# Reading an Interface: A Nanobody on Ribosomal Protein uL23

The surface covered here is a greasy patch with charged edges. Isoleucines, a proline, a valine and phenylalanines form its middle, arginines and a lysine lie among and around them, and a glutamate sits to one side. The target is the large ribosomal subunit protein uL23 from Bacillus cereus, a protein found near the exit of the ribosome's peptide tunnel. The binder is a nanobody, a single antibody domain that makes most of its contacts through three loops, CDR1, CDR2 and CDR3.

Target, uL23: MRDPRDIIKRPVITERSMEMMAEKKYTFDVDVKSNKTEVKDALEAIFGVKVEKVNIMNYKPKAKRVGRHAGFTSRRRKAIVKLTADSKEIEIFQGV

Binder, starting design: EVQLVESGGGLVQAGGSLRLSCAASGSISSADSVGWYRQAPGKQRVVVASIYSGGDLDYSNSVKGRFTISRDNAKNTVYLQMNSLKPEDTAVYYCWLLDPGFTFYWGQGTQVTVSS

Modelled complex:
Amino acid sequence: MRDPRDIIKRPVITERSMEMMAEKKYTFDVDVKSNKTEVKDALEAIFGVKVEKVNIMNYKPKAKRVGRHAGFTSRRRKAIVKLTADSKEIEIFQGV
Amino acid sequence: EVQLVESGGGLVQAGGSLRLSCAASGSISSADSVGWYRQAPGKQRVVVASIYSGGDLDYSNSVKGRFTISRDNAKNTVYLQMNSLKPEDTAVYYCWLLDPGFTFYWGQGTQVTVSS
């Protein structure tokens, strides 16, 4: 099994992702080669939660300008993860 | 453990500008993400701006085009440049940091008050 920390890169902390927590949905940046099963297994291993559903979103590189240089944003993959009703919450957001 | 101290808040008239600073007691260069959220009296906390370790930025729709988040890794400081301020921007502003172990830190906040 791949190291779960190679699959789950970071929690996404935005206005929208914080709103979705009321529905037991959490958003993470994930490895661009990961699939739903890997994401589910990694989150359950890292946080001890029970995952009901994983939705994967892919973001294509976009052109950008940094000073005098042109380039592209990196490829990104995000997962929106819904926990089961009887799961504990993901503790990253405790104290907010 | 990381300690965060916000500063730069105050009273300003609508249309004005403020620059918030957040000094960290440790290195921010290794953080998974840093950002700002705000809380107005009687309201929920709302994330305003985020910087991820890859350099990607995110802003809430209410502040896009007016606020700019930045960081200075050499000074372990996160900034929020706030332009074209509106009365609805009135809140306590908190800096936050998420370390690679997914531990969330925040400061004590700095009050921003925008008069009409």

Both chains are numbered sequentially from their first residue. Everything below, structures and outcomes alike, is a computed prediction; no assay has tested any of it.

In the starting design, the binder's F102, in CDR3, lies across the target's R5, I8, K9, R10, P11, F47 and I92. Nearby, the binder's F104 covers I13 and V96, W96 rests on I13, and L98 on P11. CDR2 works along the neighboring strand and loop: the side chain of S50 hydrogen-bonds to the backbone of I13, S53 hydrogen-bonds to R10, and D58 sits against T14. In CDR1, D32 lies against R10. Each round replaces one or two binder residues and compares the result with the reference, the best design so far.

## Round 1: P to I at position 100, G to A at position 101

Both residues sit in CDR3, where each makes only marginal contact with the target's R5. Our model suggests that this pair of replacements does not affect recognition of the target, so the reference stays as it is. I100 gains a hydrogen bond from its own backbone to R5, while A101 touches R5 as lightly as G101 did. With so little contact at stake, a small effect is unsurprising.

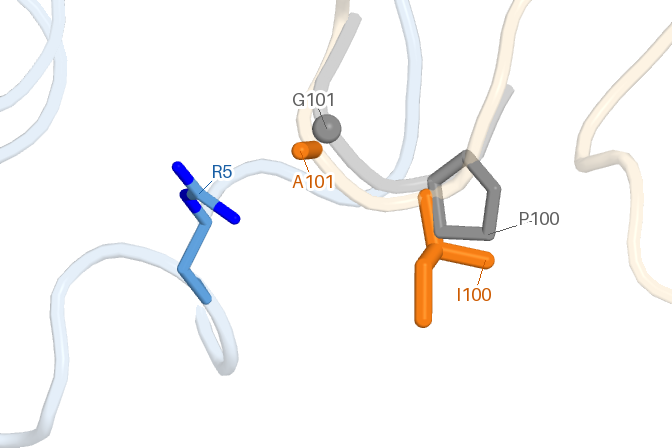
P to I at position 100 and G to A at position 101, beside the target's R5; the old side chains are gray, the new ones orange and the target's residues blue. In every panel, a dashed line is a polar contact in that particular model; only those that persist from model to model count as bonds in the text.

## Round 2: D to Y at position 56

D56, in CDR2, just reaches the target's R76. If the binder takes on Y here, its engagement with the target will likely be impaired, and the reference is kept. The model does not settle on a placement for Y56, so no new contacts can be read. A plausible reason is charge: D is negative and suits a nearby arginine, whereas Y is neutral.

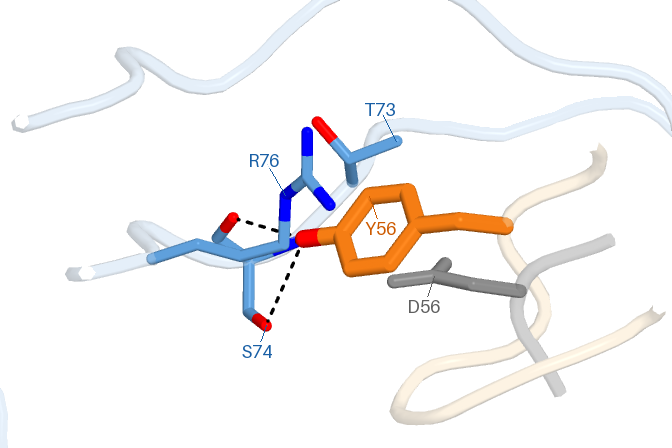
D to Y at position 56, with the target's T73, S74 and R76.

## Round 3: P to R at position 100, F to P at position 104

P100 again has only a slight contact with R5, but F104 covers I13 and V96. Here is the call for the pair: predicted binding is flat, and the reference does not change. R100 touches R5 no more than P100 did. P104 moves its contact to I92, and two contacts made by other binder residues disappear, V46 with E15 and Y52 with V12. The contacts alone do not explain why these losses cost so little.

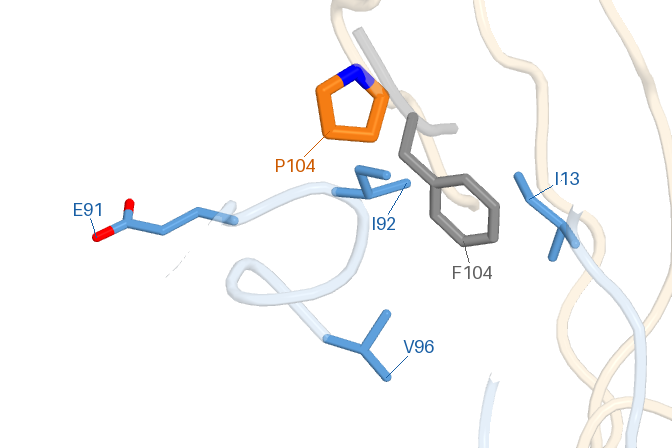
F to P at position 104, with the target's I13, E91, I92 and V96.

## Round 4: F to P at position 102

F102 has the broadest contact in the starting interface, spanning R5, I8, K9, R10, P11, F47 and I92. Consider P in its place: it is predicted to hurt binding, and the reference keeps F. No dependable placement emerges for P102. Size and aromaticity offer the likely reason, since P is smaller than F and has no aromatic ring to spread over this patch.

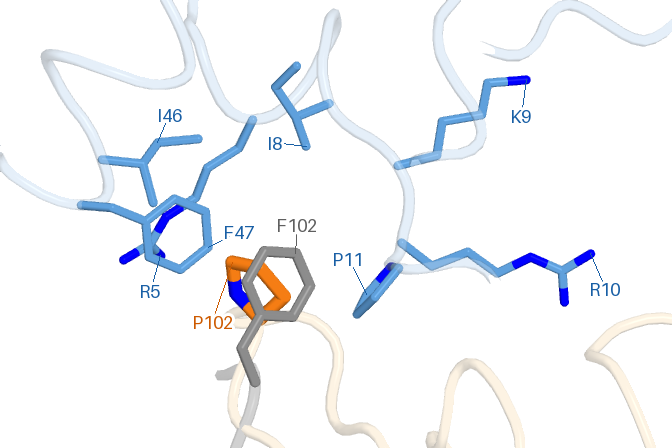
F to P at position 102, with the target's R5, I8, K9, R10, P11, I46 and F47.

## Round 5: Y to S at position 52, S to L at position 53

Y52 lies against V12 and hydrogen-bonds through its side chain to the backbone of I13. Its neighbor S53 hydrogen-bonds to R10. In this binder, the two replacements together are not predicted to alter binding, and the reference stands. S52 has no lasting contact with the target, while L53 lies against R10. Elsewhere, V47 loses I13 and F102 loses R10. One reading is that the contacts of Y52 were worth little, though L53 may be masking a loss.

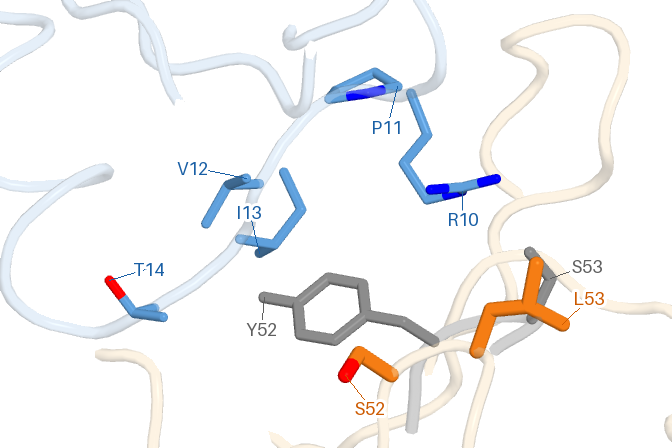
Y to S at position 52 and S to L at position 53, with the target's R10, P11, V12, I13 and T14.

## Round 6: D to E at position 32, S to I at position 53

Both residues face the target's R10: D32 from CDR1 by packing, S53 from CDR2 by a hydrogen bond. When E and I are applied together, predicted contact with the target should weaken, and the reference is retained. Neither new side chain finds a settled position. E keeps the negative charge but is longer than D, and I cannot make the hydrogen bond that S makes. Either change could be responsible.

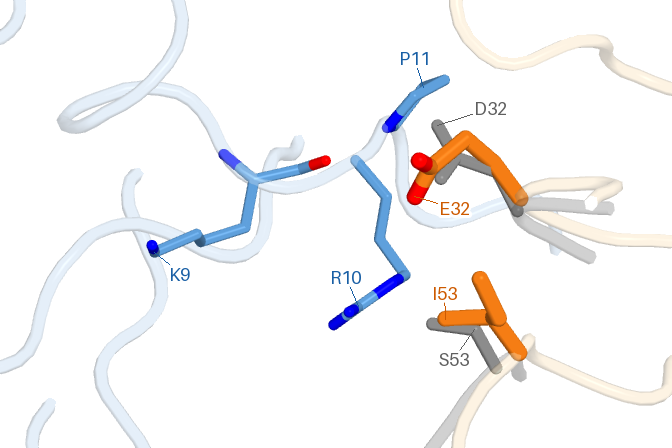
D to E at position 32 and S to I at position 53, with the target's K9, R10 and P11.

## Round 7: S to A at position 53, D to R at position 58

S53 still hydrogen-bonds to R10, and D58 lies against T14. Our model suggests that this pair hinders recognition of the target, leaving the reference unchanged. The positions of A53 and R58 are both uncertain. R is much larger than D and may not fit beside T14, but A53 also gives up a polar group, and the two effects cannot be separated.

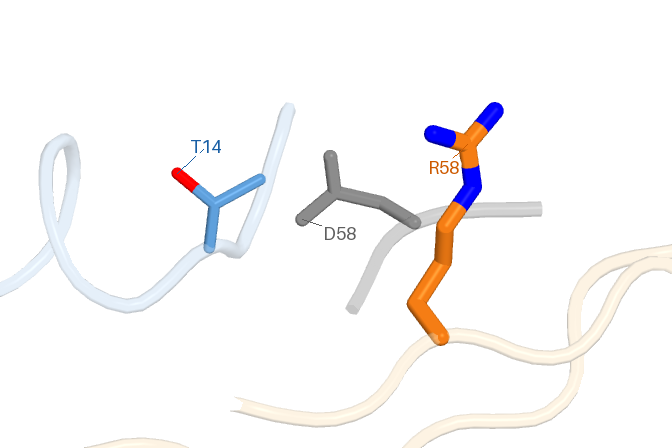
D to R at position 58, with the target's T14.

## Round 8: S to K at position 33, S to A at position 50

S33, in CDR1, makes slight contact with I13, while the side chain of S50 hydrogen-bonds to that residue's backbone. If the binder takes on K and A at these positions, its engagement with the target will likely be impaired, so the reference keeps both serines. The model gives neither newcomer a reliable placement. A lacks the hydroxyl that S50 uses, which may explain part of the loss; the share due to K33 is unknown.

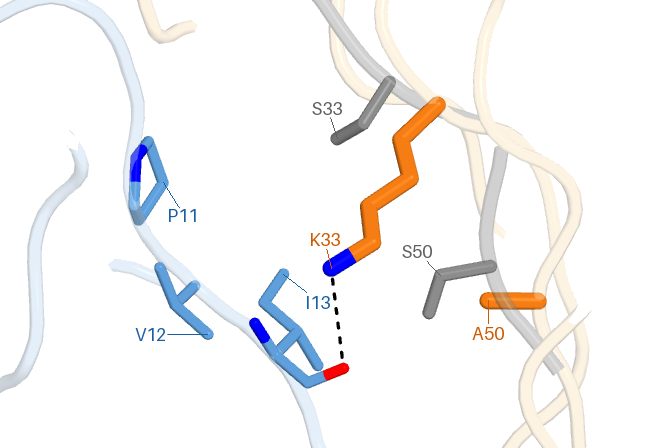
S to K at position 33 and S to A at position 50, with the target's P11, V12 and I13.

## Round 9: Y to D at position 52

Y52 lies against V12 and hydrogen-bonds to the backbone of I13. Here is the call for D: predicted binding is up, and D52 enters the reference. The new side chain forms a salt bridge with R76. It does so despite losses elsewhere, where V46 no longer meets E15, V47 no longer meets I13, and S53 drops its hydrogen bond to R10. Opposite charges are the likely reason, with D supplying a negative partner for a positive arginine.

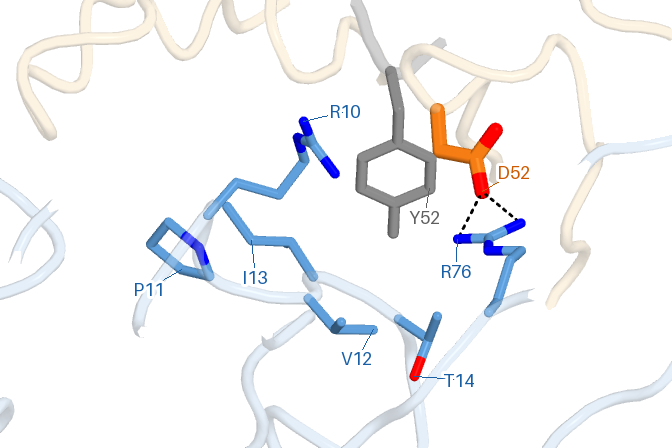
Y to D at position 52, with the target's R10, P11, V12, I13, T14 and R76.

## Round 10: W to Y at position 96, F to W at position 102

In the current reference, W96 rests on I13 and F102 covers R5, P11, I46 and F47. Consider the two replacements together: they are predicted to help binding by a large margin, and both join the reference. Y96 still rests on I13. W102 reaches R5, I8, R10, P11, I46, F47 and I92. Elsewhere, S53 regains its hydrogen bond to R10, L98 adds I13, and the backbone of P100 hydrogen-bonds to R5. The larger aromatic surface of W is a likely contributor, although Y96 has not been tested apart from it.

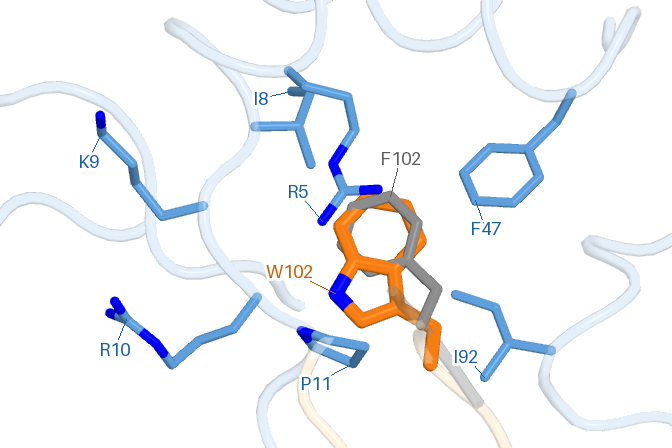
F to W at position 102, with the target's R5, I8, K9, R10, P11, F47 and I92.

## Round 11: S to D at position 50, P to G at position 100

S50 hydrogen-bonds to the backbone of I13, and P100 now hydrogen-bonds to R5 through its own backbone. In this binder, D and G together are predicted to reduce binding severely, and the reference is untouched. The model cannot place either residue with assurance. D is larger than S and carries a charge, which may not suit the space beside I13, but G100 could share the blame.

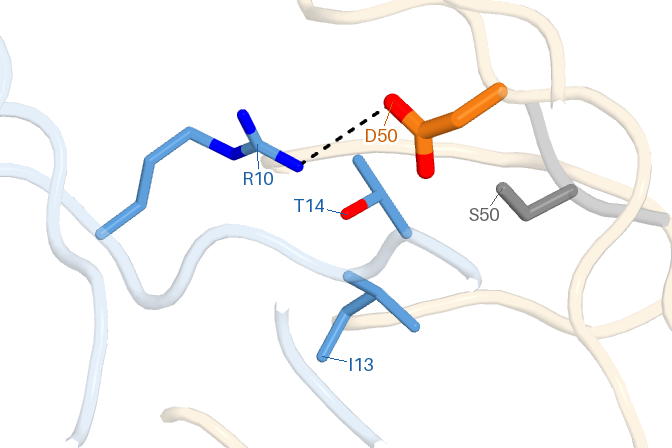
S to D at position 50, with the target's R10, I13 and T14.

## Round 12: D to Y at position 58, L to Q at position 98

D58 lies against T14 and hydrogen-bonds through its side chain to the backbone of E15. L98, in CDR3, covers P11 and I13. When Y and Q are applied, predicted contact with the target should weaken greatly, and the reference keeps D and L. Both replacements lack a clear position. Q brings a polar group to a nonpolar contact, and Y is far bulkier than D; either may matter.

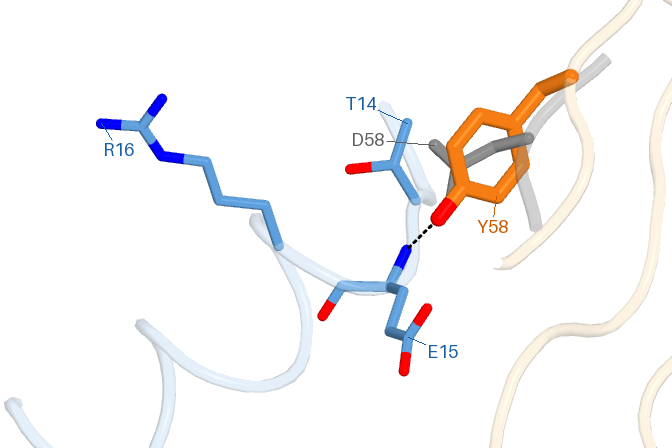
D to Y at position 58, with the target's T14, E15 and R16.

## Round 13: D to Y at position 32, F to Y at position 104

D32 now forms a salt bridge with R10, and F104 covers I13, I92, F93 and V96. Our model suggests that replacing both with Y strongly hinders recognition of the target, so neither is adopted. No trustworthy contacts emerge for the new residues. Y32 lacks the negative charge that pairs with R10, a likely cost, but the effect of Y104 is not isolated.

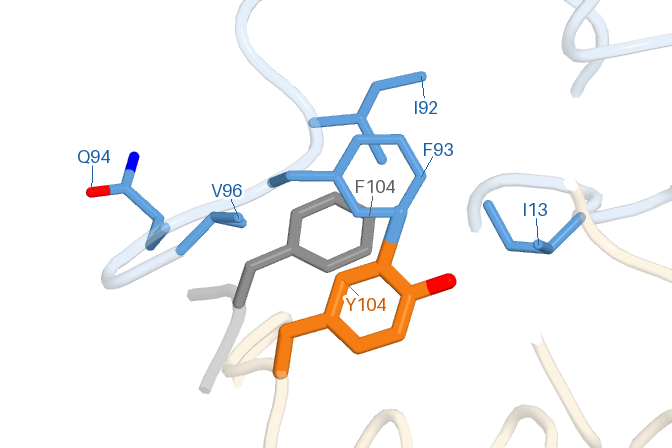
F to Y at position 104, with the target's I13, I92, F93, Q94 and V96.

## Round 14: F to P at position 104

This replacement now stands alone, on a reference where F104 covers I13, I92, F93 and V96. If the binder takes on P, its engagement with the target will likely be impaired, and F104 remains. P104 touches only F93. Elsewhere, Y37 gains M18, while S60 loses a hydrogen bond to E15 and L98 loses I13. The smaller, nonaromatic side chain probably covers too little of the patch.

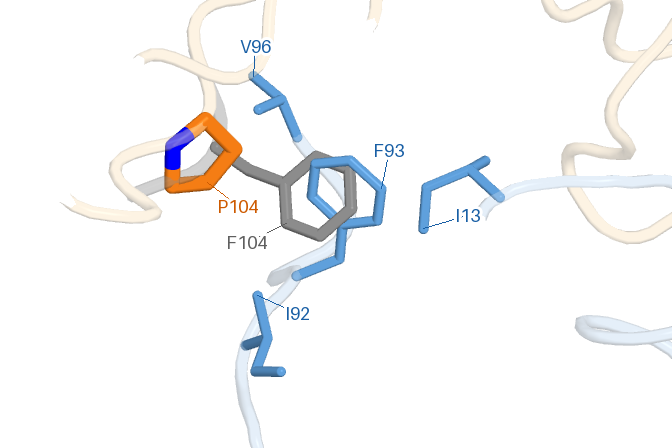
F to P at position 104, with the target's I13, I92, F93 and V96.

## Round 15: L to F at position 98, F to W at position 104

L98 covers P11 and I13, beside the wide contact of F104 with I13, I92, F93 and V96. Here is the call for the two larger side chains: predicted binding is far down, and the reference holds. Neither F98 nor W104 settles into a clear position. The added bulk may crowd this region, but the pair does not show which residue is at fault.

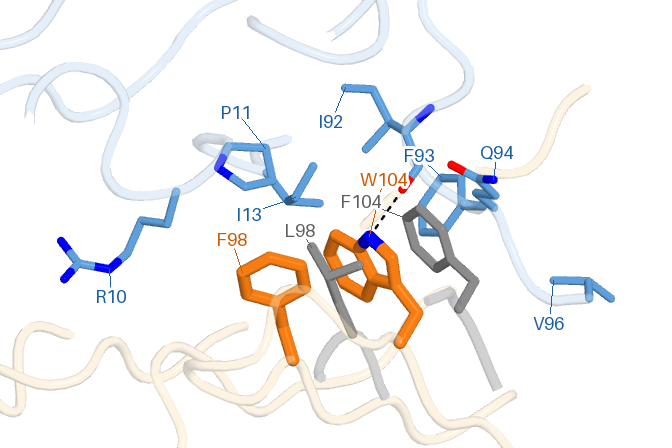
F to W at position 104 and L to F at position 98, with the target's R10, P11, I13, I92, F93, Q94 and V96.

## Round 16: S to N at position 53, F to W at position 104

S53 packs against R10 and hydrogen-bonds to it, while F104 covers I13, I92, F93 and V96. Consider N and W together: they are predicted to help binding, and both enter the reference. N53 still packs against R10 but loses the hydrogen bond. W104 covers I13, F93 and V96, and its side chain hydrogen-bonds to the backbone of I92. That combination of aromatic surface and polar contact may favor W, though N53 could also contribute.

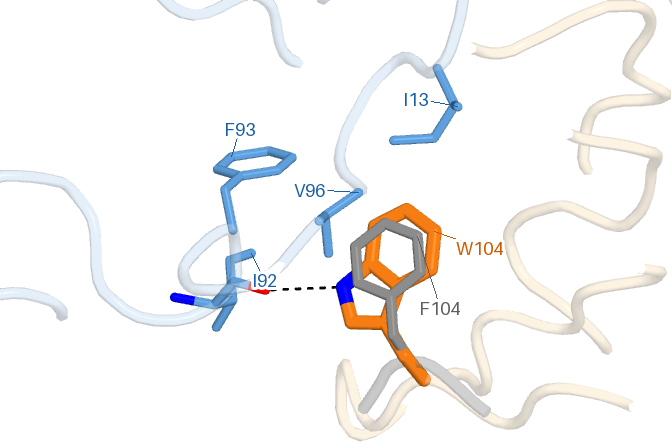
F to W at position 104, with the target's I13, I92, F93 and V96.

## Round 17: S to N at position 50, D to E at position 58

S50 hydrogen-bonds to the backbone of I13; D58 does the same to the backbone of E15 and also lies against T14. In this binder, N and E together are predicted to reduce binding drastically, and the reference is unchanged. N50 keeps the hydrogen bond and adds packing on I13. E58 keeps T14 but loses its hydrogen bond. Around them, R45 gains V96 while V47 and Y96 gain I13; S33 loses I13 and V47 loses E15. So many contacts survive that they do not explain so large a drop.

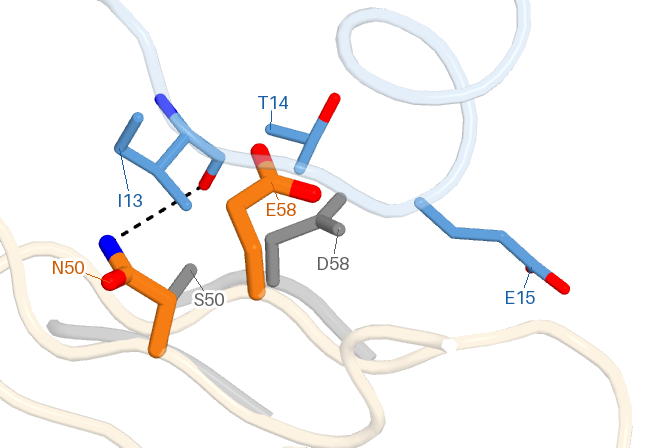
D to E at position 58 and S to N at position 50, with the target's I13, T14 and E15.

## Round 18: S to D at position 33, W to Y at position 102

S33 now packs against I13, and W102 spans R5, I8, R10, P11, I46, F47 and I92. When D and Y are applied, predicted contact with the target should weaken greatly, and the reference keeps S and W. The model finds no firm placement for either replacement. Y is smaller and more polar than W, a plausible handicap on this broad patch, but D33 also puts a charge beside I13.

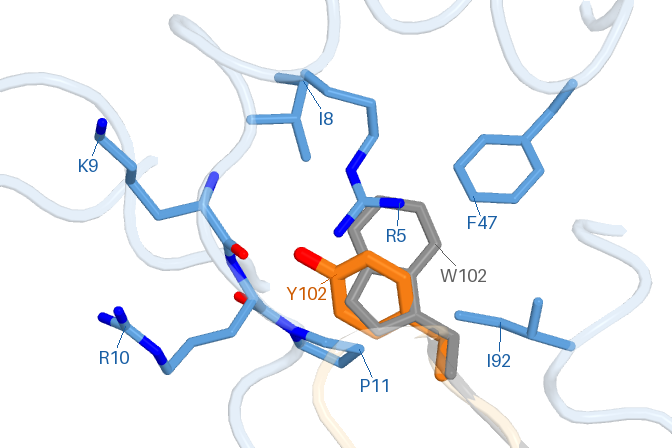
W to Y at position 102, laid onto the earlier design's pose, with the target's R5, I8, K9, R10, P11, F47 and I92.

## The final design

The best design is the reference left by round 16. It differs from the start by D52, N53, Y96, W102 and W104, and it is predicted to bind far better than the starting design.

Binder, final design: EVQLVESGGGLVQAGGSLRLSCAASGSISSADSVGWYRQAPGKQRVVVASIDNGGDLDYSNSVKGRFTISRDNAKNTVYLQMNSLKPEDTAVYYCYLLDPGWTWYWGQGTQVTVSS

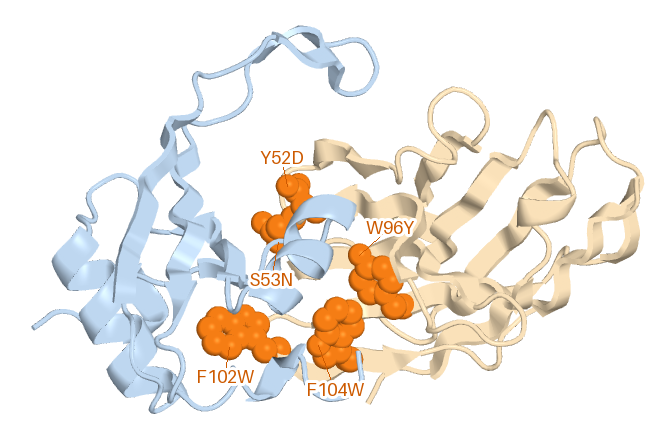
The whole final complex, with the target in pale blue, the binder in pale orange and the side chains that differ from the start as orange spheres.

## What this target wants from a binder

The predictions favor a broad aromatic anchor in CDR3. Position 102 carries the widest contact, and W is the preferred choice there: P does worse than F when tested alone, and Y fares far worse than W in a pair. Position 104 also favors a large aromatic, with W present in the final design, but its success depends on its partners. P104 is costly alone in the later reference, though neutral with R100 in the earlier one. At position 98, the predictions favor keeping L, since Q and F both appear in pairs that fall sharply.

Around that anchor, negative charge suits the target's arginines. D52 is the clearest case, gaining a salt bridge with R76 in a single replacement. D56 also pairs with R76 in the final design, and losing its charge to Y is unfavorable. D32 pairs with R10; both of its replacements come in losing pairs, even E, which keeps the charge.

Small residues appear to suit the stretch near I13, T14 and E15. S33, S50 and D58 lose ground whenever they are replaced, always in pairs, so the case for each is suggestive rather than proven. Position 53 gives no simple rule: N appears in a winning pair, L in a neutral one, and A and I in losing ones. Position 100 tolerates I and R in neutral pairs, while G appears in one that falls sharply.

The predictions therefore advise against shrinking the aromatic anchor, removing negative charge near R10 or R76, and adding bulk or charge beside I13 and T14.